# A helical minibinder at the tryptophan loop of a NIPSNAP protein

The most distinctive residue at this site is a tryptophan, set in a loop just ahead of a glycine-rich helix tip. The target is a NIPSNAP domain-containing protein from Sphingomonadaceae, and its partner is a 93-residue minibinder. All structures and binding outcomes here come from computation, not measurement.

Target sequence: MRFPPALILLASLATAPATAQTAAPADGPLKVENYYRVKWGGMGQFLTTYHKQHEALLREMMRQGYISEVTVEMPFTHMGGSTRWDVRTTIVYTHGADGVGAGEAYKAAMSAAKARMFPDKAAFDAEEAKRMAVTEDHWDVVLEPAP

Starting binder: MTKAERKKRVEEIAAELAELIKESQKLIAEMYPIFQRIQALENGGDAGSDATQKEIAELKVEIYALFKENKAVERKLTELVYEEVDIDLENLQ

Modelled complex:
Amino acid sequence: MRFPPALILLASLATAPATAQTAAPADGPLKVENYYRVKWGGMGQFLTTYHKQHEALLREMMRQGYISEVTVEMPFTHMGGSTRWDVRTTIVYTHGADGVGAGEAYKAAMSAAKARMFPDKAAFDAEEAKRMAVTEDHWDVVLEPAP
Amino acid sequence: MTKAERKKRVEEIAAELAELIKESQKLIAEMYPIFQRIQALENGGDAGSDATQKEIAELKVEIYALFKENKAVERKLTELVYEEVDIDLENLQ
């Protein structure tokens, strides 16, 4: 089964949104909201894999100072229709370049953390595939304060 | 904990997680027809009638109770996953 290209890209990066913002902030903090639509019945698997692997890596980046905030939120009321999302994660990057995929030090640190914390790459990928299998859609929003 | 005890606890957590996932799936399966009925009523031609709004309100009470129960299951699942993550991090030392 093949994941959507955008979902696969985000999974392979594990950290950075797409670089759609060409005039990204130079060094200031950057907030990114990541939205997921989860298949009915898939939330237990989604949360298990997310907390175990993705969130653990983000919290390691927090410990190293690259990320200042990681939150995971779900709607209390059930949402329906074409605008449904089931999980929102919020990441605040200390430096804006890291949030748009331009931070080489961040990418190297994340790669090193992955290798150390999850040395069995095949097992890591197989577990991530379980989360991807229950994910219908994923998108992100890079935020800035309103003028 | 010893390394052997950590391995045993991780195996126990995996079994508990599998059961919590099944329990959540059962609750979600019970919620799904209620959700579909609410949507059908909201999108139907009689949505403005008092009788339809009364049925929607009753269904919302029912599905809300199941939401609360499923949230409790998800909380237990999350707590177990965090325990496993702590154990996994200790194993890296």

The binder's first helix lies along target Trp40, Gly41 and Gly44. Its second runs from the target's His78 loop past Leu47, His51 and Lys52. Each step mutates the baseline, meaning the best binder so far, and mutations carry forward only when they improve on it.

## The Leu47–Lys52 helix

The complex bearing Leu17→Ala and Glu74→Leu is likely no tighter or looser than the starting one. On the binder's first helix, Leu17 only grazes target Thr48, and alanine makes no lasting contact. On the second, Leu74 keeps glutamate's contact with target Leu47 and adds Met43 and Met74. Leucine suits that greasy patch, but the pair brings no predicted gain and is dropped.

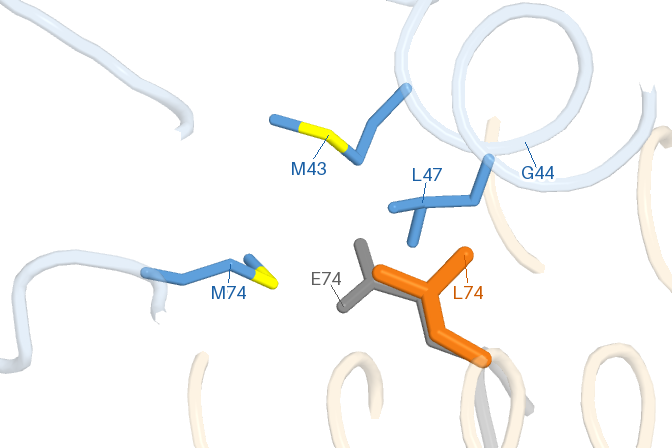
Glu74→Leu beside target Met43, Gly44, Leu47 and Met74, with the old side chain gray, the new one orange and target residues blue. These views use one predicted model apiece and draw its polar contacts as dashes; the text follows the consensus of the predictions, so the two can differ.

Following Ala14→Glu, the binder is predicted to bind more strongly. Alanine at this first-helix position has no steady partner, whereas the longer, negative glutamate forms a salt bridge with target Lys52. Charge complementarity is the plausible reason, and Glu14 joins the baseline.

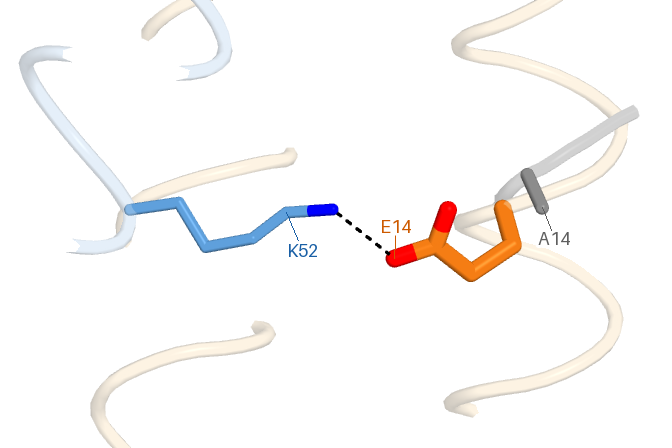
Ala14→Glu beside target Lys52.

## The Trp40 and His78 loops

Carrying Tyr32→Thr and Lys71→His, the design is predicted to be a weaker binder than the baseline. Thr32 swaps aromatic packing against target Trp40 for a hydrogen bond, and binder Phe35 loses that tryptophan too. On the second helix, His71 gives up lysine's light touch on target Met74, Pro75 and Phe76. Binder Leu89 picks up target Met117, apparently without compensating. Either mutation could be responsible.

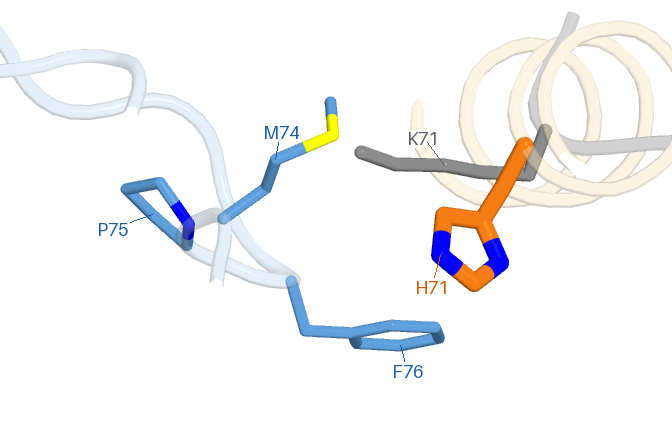
Lys71→His beside target Met74, Pro75 and Phe76.

Incorporating Phe35→Asp is expected to leave affinity about the same. Aspartate, on the first helix, rests against target Trp40 as phenylalanine does, and also touches and hydrogen-bonds to target His78. The new bond may simply offset the lost hydrophobic surface. The baseline keeps Phe35.

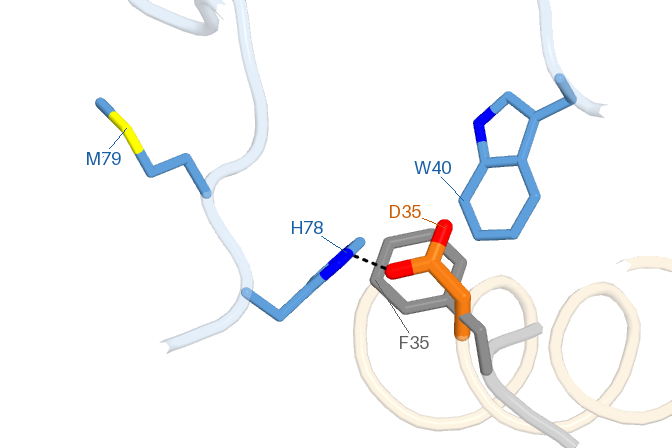
Phe35→Asp beside target Trp40, His78 and Met79.

With Phe35→Asp and Tyr64→Asn together, the modelled complex is far tighter than the baseline's. Tyr64, on the second helix, has no stable contact, but Asn64 sits against target Thr77 and hydrogen-bonds to the His78 backbone. Asp35 again meets target Trp40 and His78, binder Met31 now touches both, and binder Gln25 bonds to the target's Gly41 backbone. Since Asp35 alone is neutral, Asn64 makes the difference, at least in its company. Both carry forward.

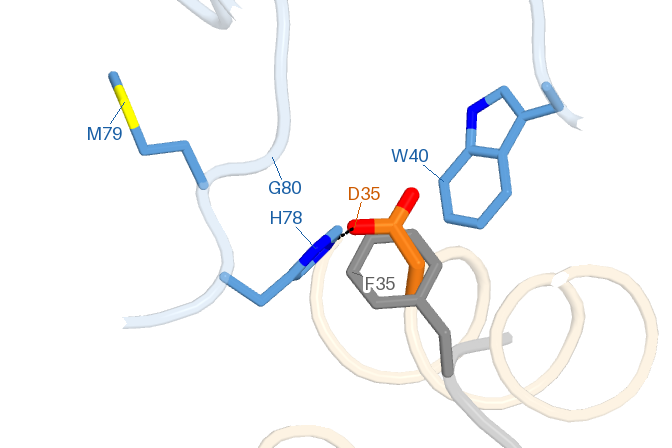
Phe35→Asp beside target Trp40, His78, Met79 and Gly80.

Following Ile28→Val and Tyr32→Phe, predicted binding is about as strong as before. Both are small trims on the first helix: valine still covers target Trp40 and Gly41, and phenylalanine keeps a ring against Trp40. Binder Leu77 slips off target Thr48. The tyrosine hydroxyl looks dispensable, but the baseline stays put.

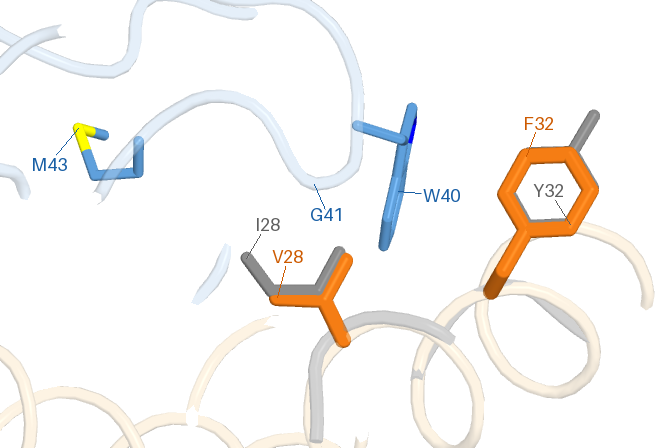
Ile28→Val and Tyr32→Phe beside target Trp40, Gly41 and Met43.

Carrying Ile63→Tyr and Lys71→Ile, both on the second helix, the design is predicted to be a far weaker binder. In this baseline, Lys71 hydrogen-bonds to the backbone of target Pro75 and Phe76, while isoleucine keeps only the packing on Met74. Tyr63 retains target His78 and extends to Trp40, as binder Met31 loses both and Asn64 leaves target Thr77. Lost bonds and crowding are both plausible causes.

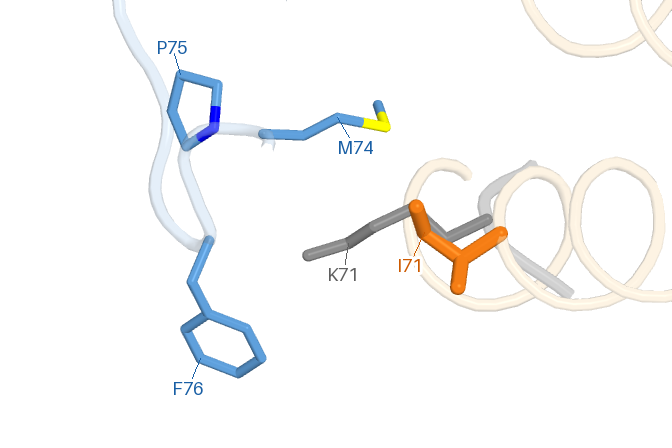
Lys71→Ile beside target Met74, Pro75 and Phe76.

Incorporating Phe67→His and Leu89→Asn is expected to reduce affinity. From the second helix, Phe67 spreads over target Met74, Phe76, Thr77 and His78. Histidine keeps the latter pair and bonds to the Pro75 and Phe76 backbone, but binder Lys71 loses its own bond to Phe76, which suggests competition. Near the binder's end, Asn89 drops a faint contact with target Met117. The two effects cannot be separated.

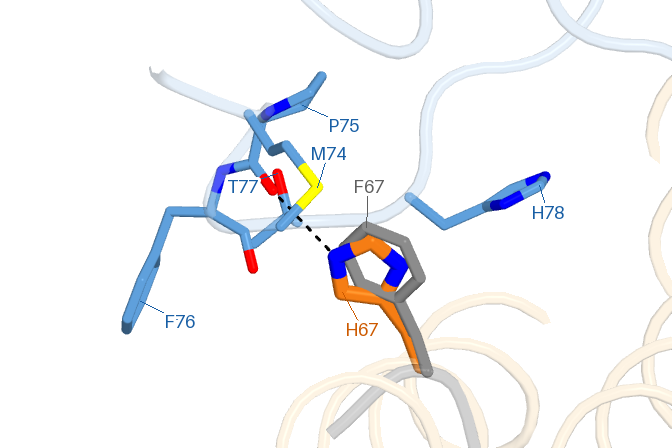
Phe67→His beside the target stretch from Met74 to His78.

The complex bearing Gln25→Glu is predicted to be about as tight as the baseline's. Glutamate still lies against target Gly41 but lacks glutamine's hydrogen bond to its backbone. That bond seems to matter little, and Gln25 stays.

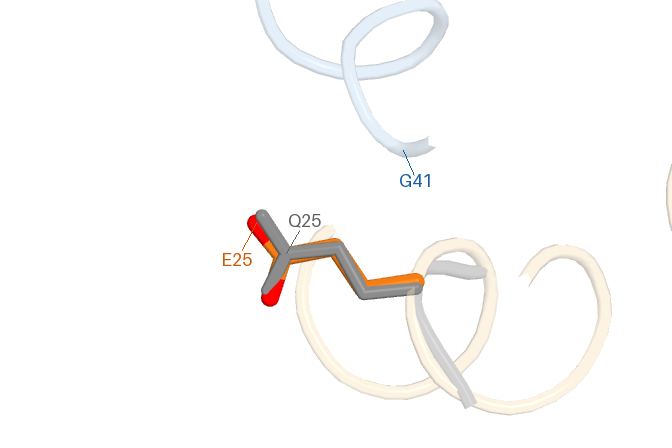
Gln25→Glu beside target Gly41.

Following Asn64→His, the binder is predicted to bind more weakly. Histidine still touches target Thr77 but misses the His78 backbone bond, and binder Lys71 loses its packing on target Met74. The ring probably cannot place a polar group where the compact amide does.

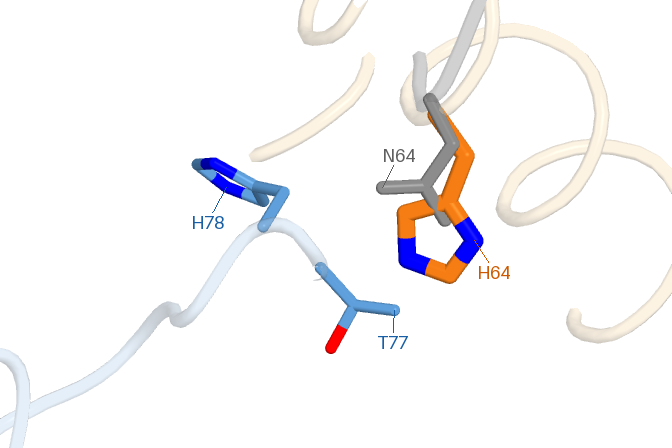
Asn64→His beside target Thr77 and His78.

## Lys52, Met117 and the Leu47 patch

Carrying Glu14→Met and Leu92→Tyr, the design is computed to be a far weaker binder. In the baseline, Glu14 pairs with target Lys52, and Leu92, near the binder's C-terminus, rests on target Met117. Methionine cannot form that salt bridge, but the variant cannot be placed reliably on the target, so no new contacts explain the size of the drop.

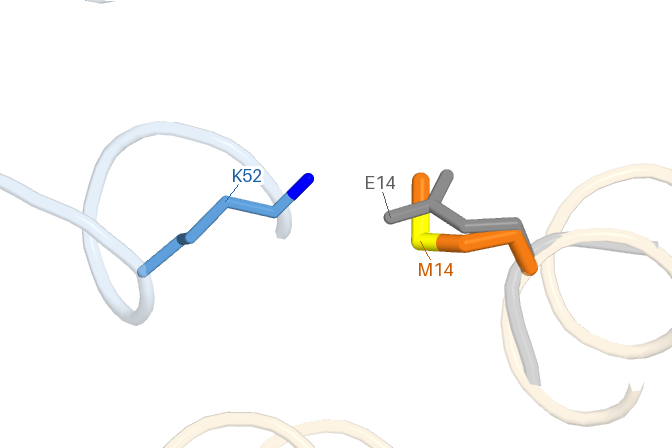
Glu14→Met near target Lys52, with the variant laid onto the baseline's pose.

Incorporating Glu84→Lys and Leu92→Tyr is expected to lower affinity. On the second helix, Lys84 replaces a salt bridge to target Lys52 with a glancing contact, and binder Glu14 loses its bridge as well. Tyr92 keeps the packing on target Met117 and adds a bond to its backbone. Repulsion between the lysines is a reasonable suspect, though neither mutation is tested alone.

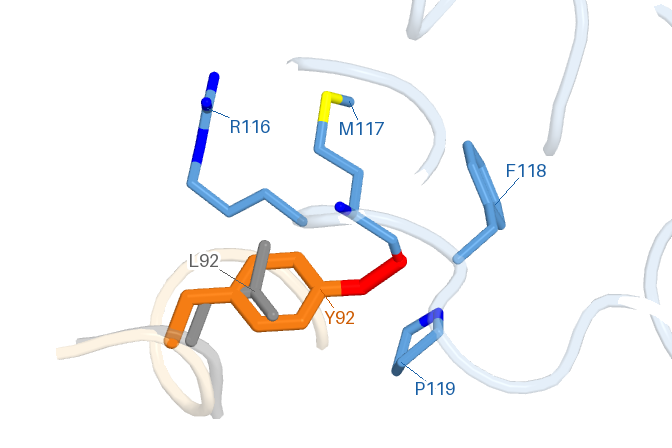
Leu92→Tyr beside target Arg116, Met117, Phe118 and Pro119.

With Ile63→Val and Glu74→Asn, the modelled complex is looser than the baseline's. Val63 still meets target His78. The shorter Asn74 keeps target Leu47 but no longer reaches Met43, and binder Gln25 loses its backbone bond to target Gly41. Thinner packing from either shortened side chain could account for this.

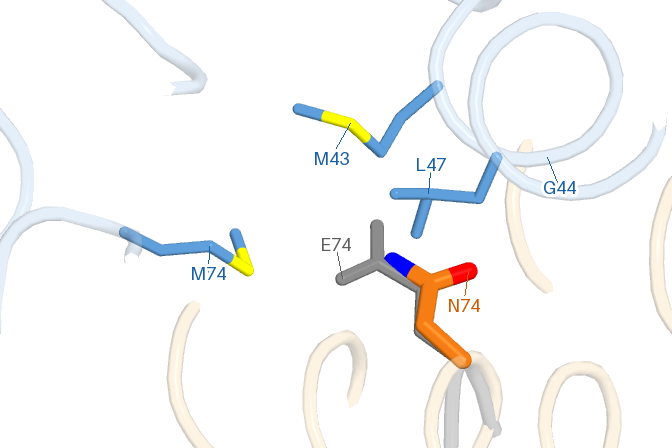
Glu74→Asn beside target Met43, Gly44, Leu47 and Met74.

Following Glu84→Gln, the binder is predicted to hold the target about as well as before. Glutamine only brushes target Lys52, and the salt bridges from binder positions 84 and 14 disappear. The contacts don't explain this tolerance, which cautions against treating any modelled salt bridge as essential. Glu84 stays.

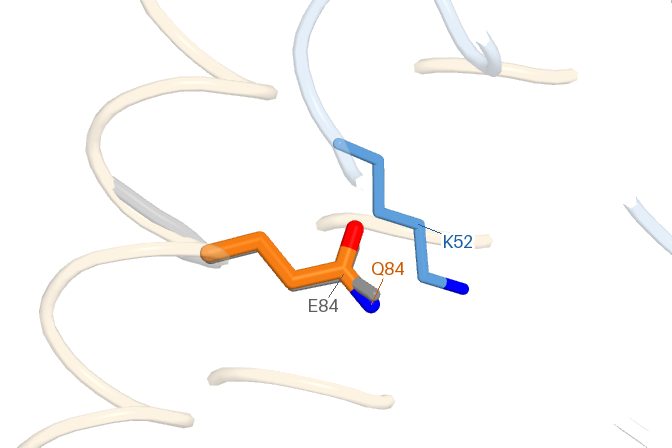
Glu84→Gln beside target Lys52.

Carrying Gln25→Met and Glu84→Leu, the design is predicted to be a weaker binder. Met25 loses the backbone bond and most of the contact with target Gly41. Leu84 leans on target Lys52 without pairing with its charge, and binder Glu14's bridge goes too. Similar bonds vanish harmlessly with Glu25 or Gln84, so the cost may lie in making either position hydrophobic.

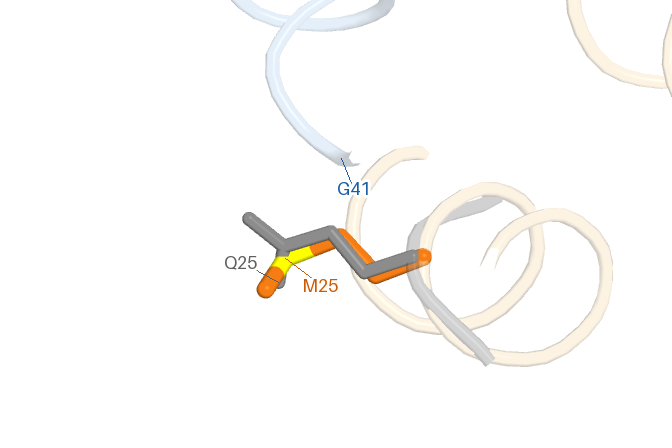
Gln25→Met beside target Gly41.

Incorporating Lys8→Arg and Glu74→Lys is expected to reduce affinity sharply. Position 8, early in the first helix, stays clear of the target either way. Lys74 keeps target Met43 and Leu47 and adds Met74, while binder Lys71 loses that methionine and Leu77 loses target Thr48. A positive charge in this greasy patch, close to binder Lys71, is the likelier problem, although Arg8 is not ruled out.

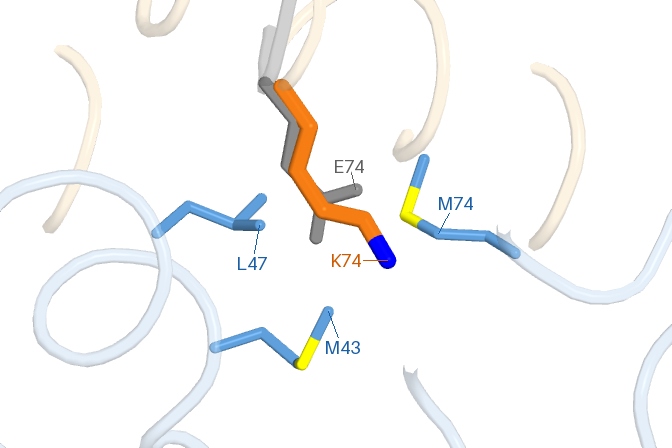
Glu74→Lys beside target Met43, Leu47 and Met74.

The complex bearing Tyr32→Trp and Leu92→Asp is predicted to be looser than the baseline's. Trp32 keeps a ring against target Trp40, while Asp92 trades leucine's packing on target Met117 for marginal contact with Arg116 and Met117. A short, charged side chain is a poor partner for methionine, but the bulkier ring may also contribute.

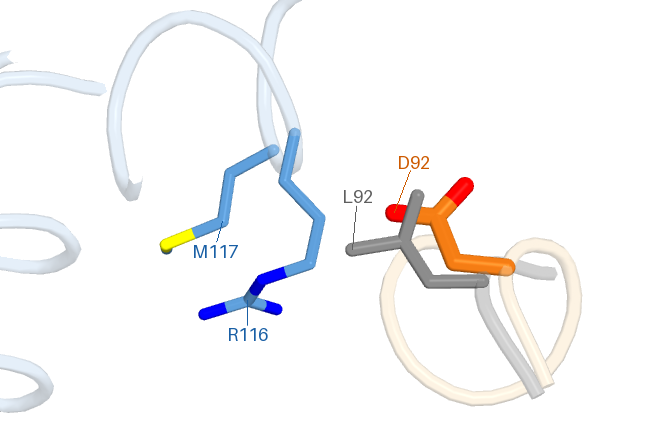
Leu92→Asp beside target Arg116 and Met117.

## The backbone around His78 and Gly41

Following Asn64→Ser, the binder is predicted to bind more weakly. Serine keeps neither the packing on target Thr77 nor the bond to the His78 backbone. It is polar but presumably too short, and, taken with histidine, it suggests that this position depends on exact reach and geometry.

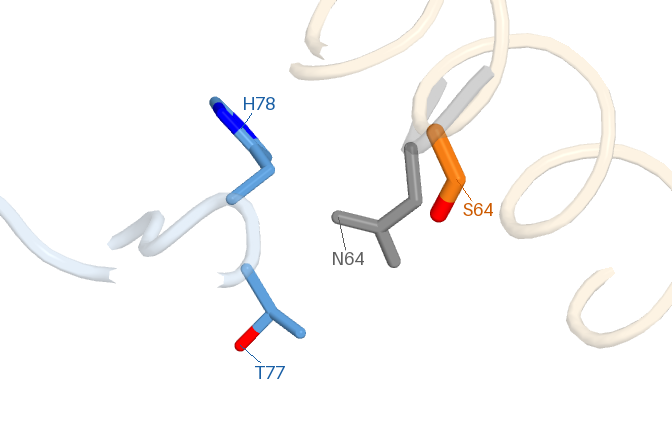
Asn64→Ser beside target Thr77 and His78.

Carrying Ile28→Glu and Glu74→Leu, the design is predicted to be a stronger binder than the baseline. Glu28 keeps isoleucine's contacts with target Trp40 and Gly41, adds Met43, and hydrogen-bonds to the Gly41 and Met43 backbone. A target helix begins here, and the free amide groups at such a tip generally suit a carboxylate.

Leu74 extends its position's packing from target Met43 and Leu47 to Met74. Elsewhere, binder Gln39 gains target Gly81, while binder Gln25 loses its backbone bond and Phe67 leaves target Phe76. Leu74 gives no gain in its earlier pairing with Ala17, which hints at a role for Glu28 without isolating it. Both mutations are kept.

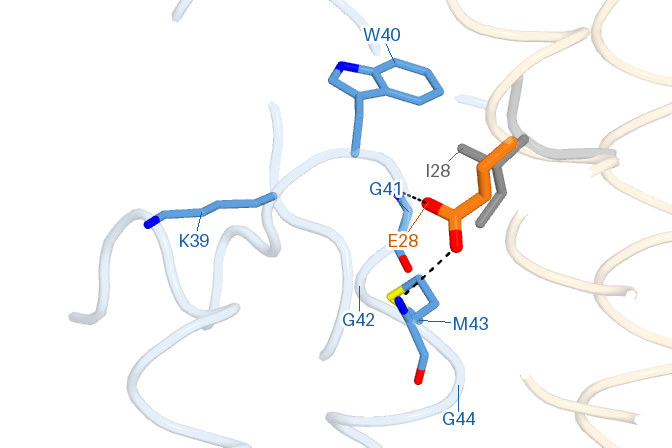
Ile28→Glu beside the target stretch from Lys39 to Gly44.

## The whole interface

The best design combines Ala14→Glu, Ile28→Glu, Phe35→Asp, Tyr64→Asn and Glu74→Leu. It is predicted to bind far better than the start, with a confidently modelled interface.

Final binder: MTKAERKKRVEEIEAELAELIKESQKLEAEMYPIDQRIQALENGGDAGSDATQKEIAELKVEINALFKENKAVLRKLTELVYEEVDIDLENLQ

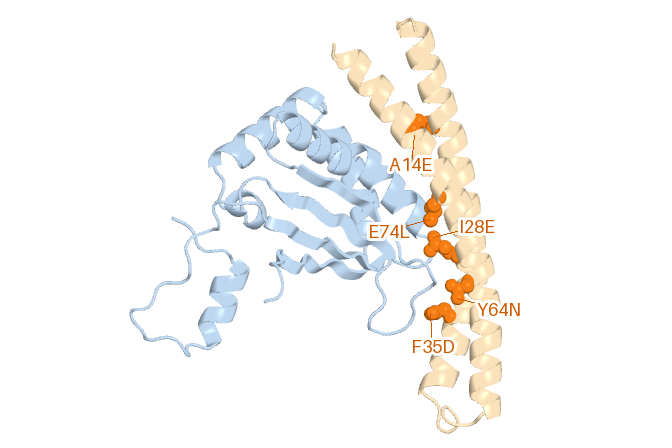
The final complex, with the target pale blue, the binder pale orange and side chains that differ from the start as orange spheres.

The predictions favor polar side chains that reach the target's exposed backbone. The clearest case is binder Asn64 at target His78, where histidine and serine both do worse. Paired mutations also support binder Lys71 at target Pro75 and Phe76, and Glu28 at target Gly41 and Met43.

Around those bonds, the favored design keeps nonpolar packing: an aromatic at binder position 32 on target Trp40, Phe67 across the target's His78 loop, Leu74 in the target's Met43–Leu47 patch, and Leu92 on target Met117. Binder Asp35 accompanies Asn64 but is neutral alone. Binder Leu77, Thr78, Val81 and Tyr82 line the target helix around His51, though no step tests them.

Near target Lys52, the predictions favor glutamate at binder position 14 and accept glutamate or glutamine at 84. The things to avoid, judging from paired mutations, are lysine at 74 or 84, hydrophobic replacements at 14, 25, 71 or 84, a bulky ring at 63, and polar substitutes for the packing residues at 32, 67 and 92.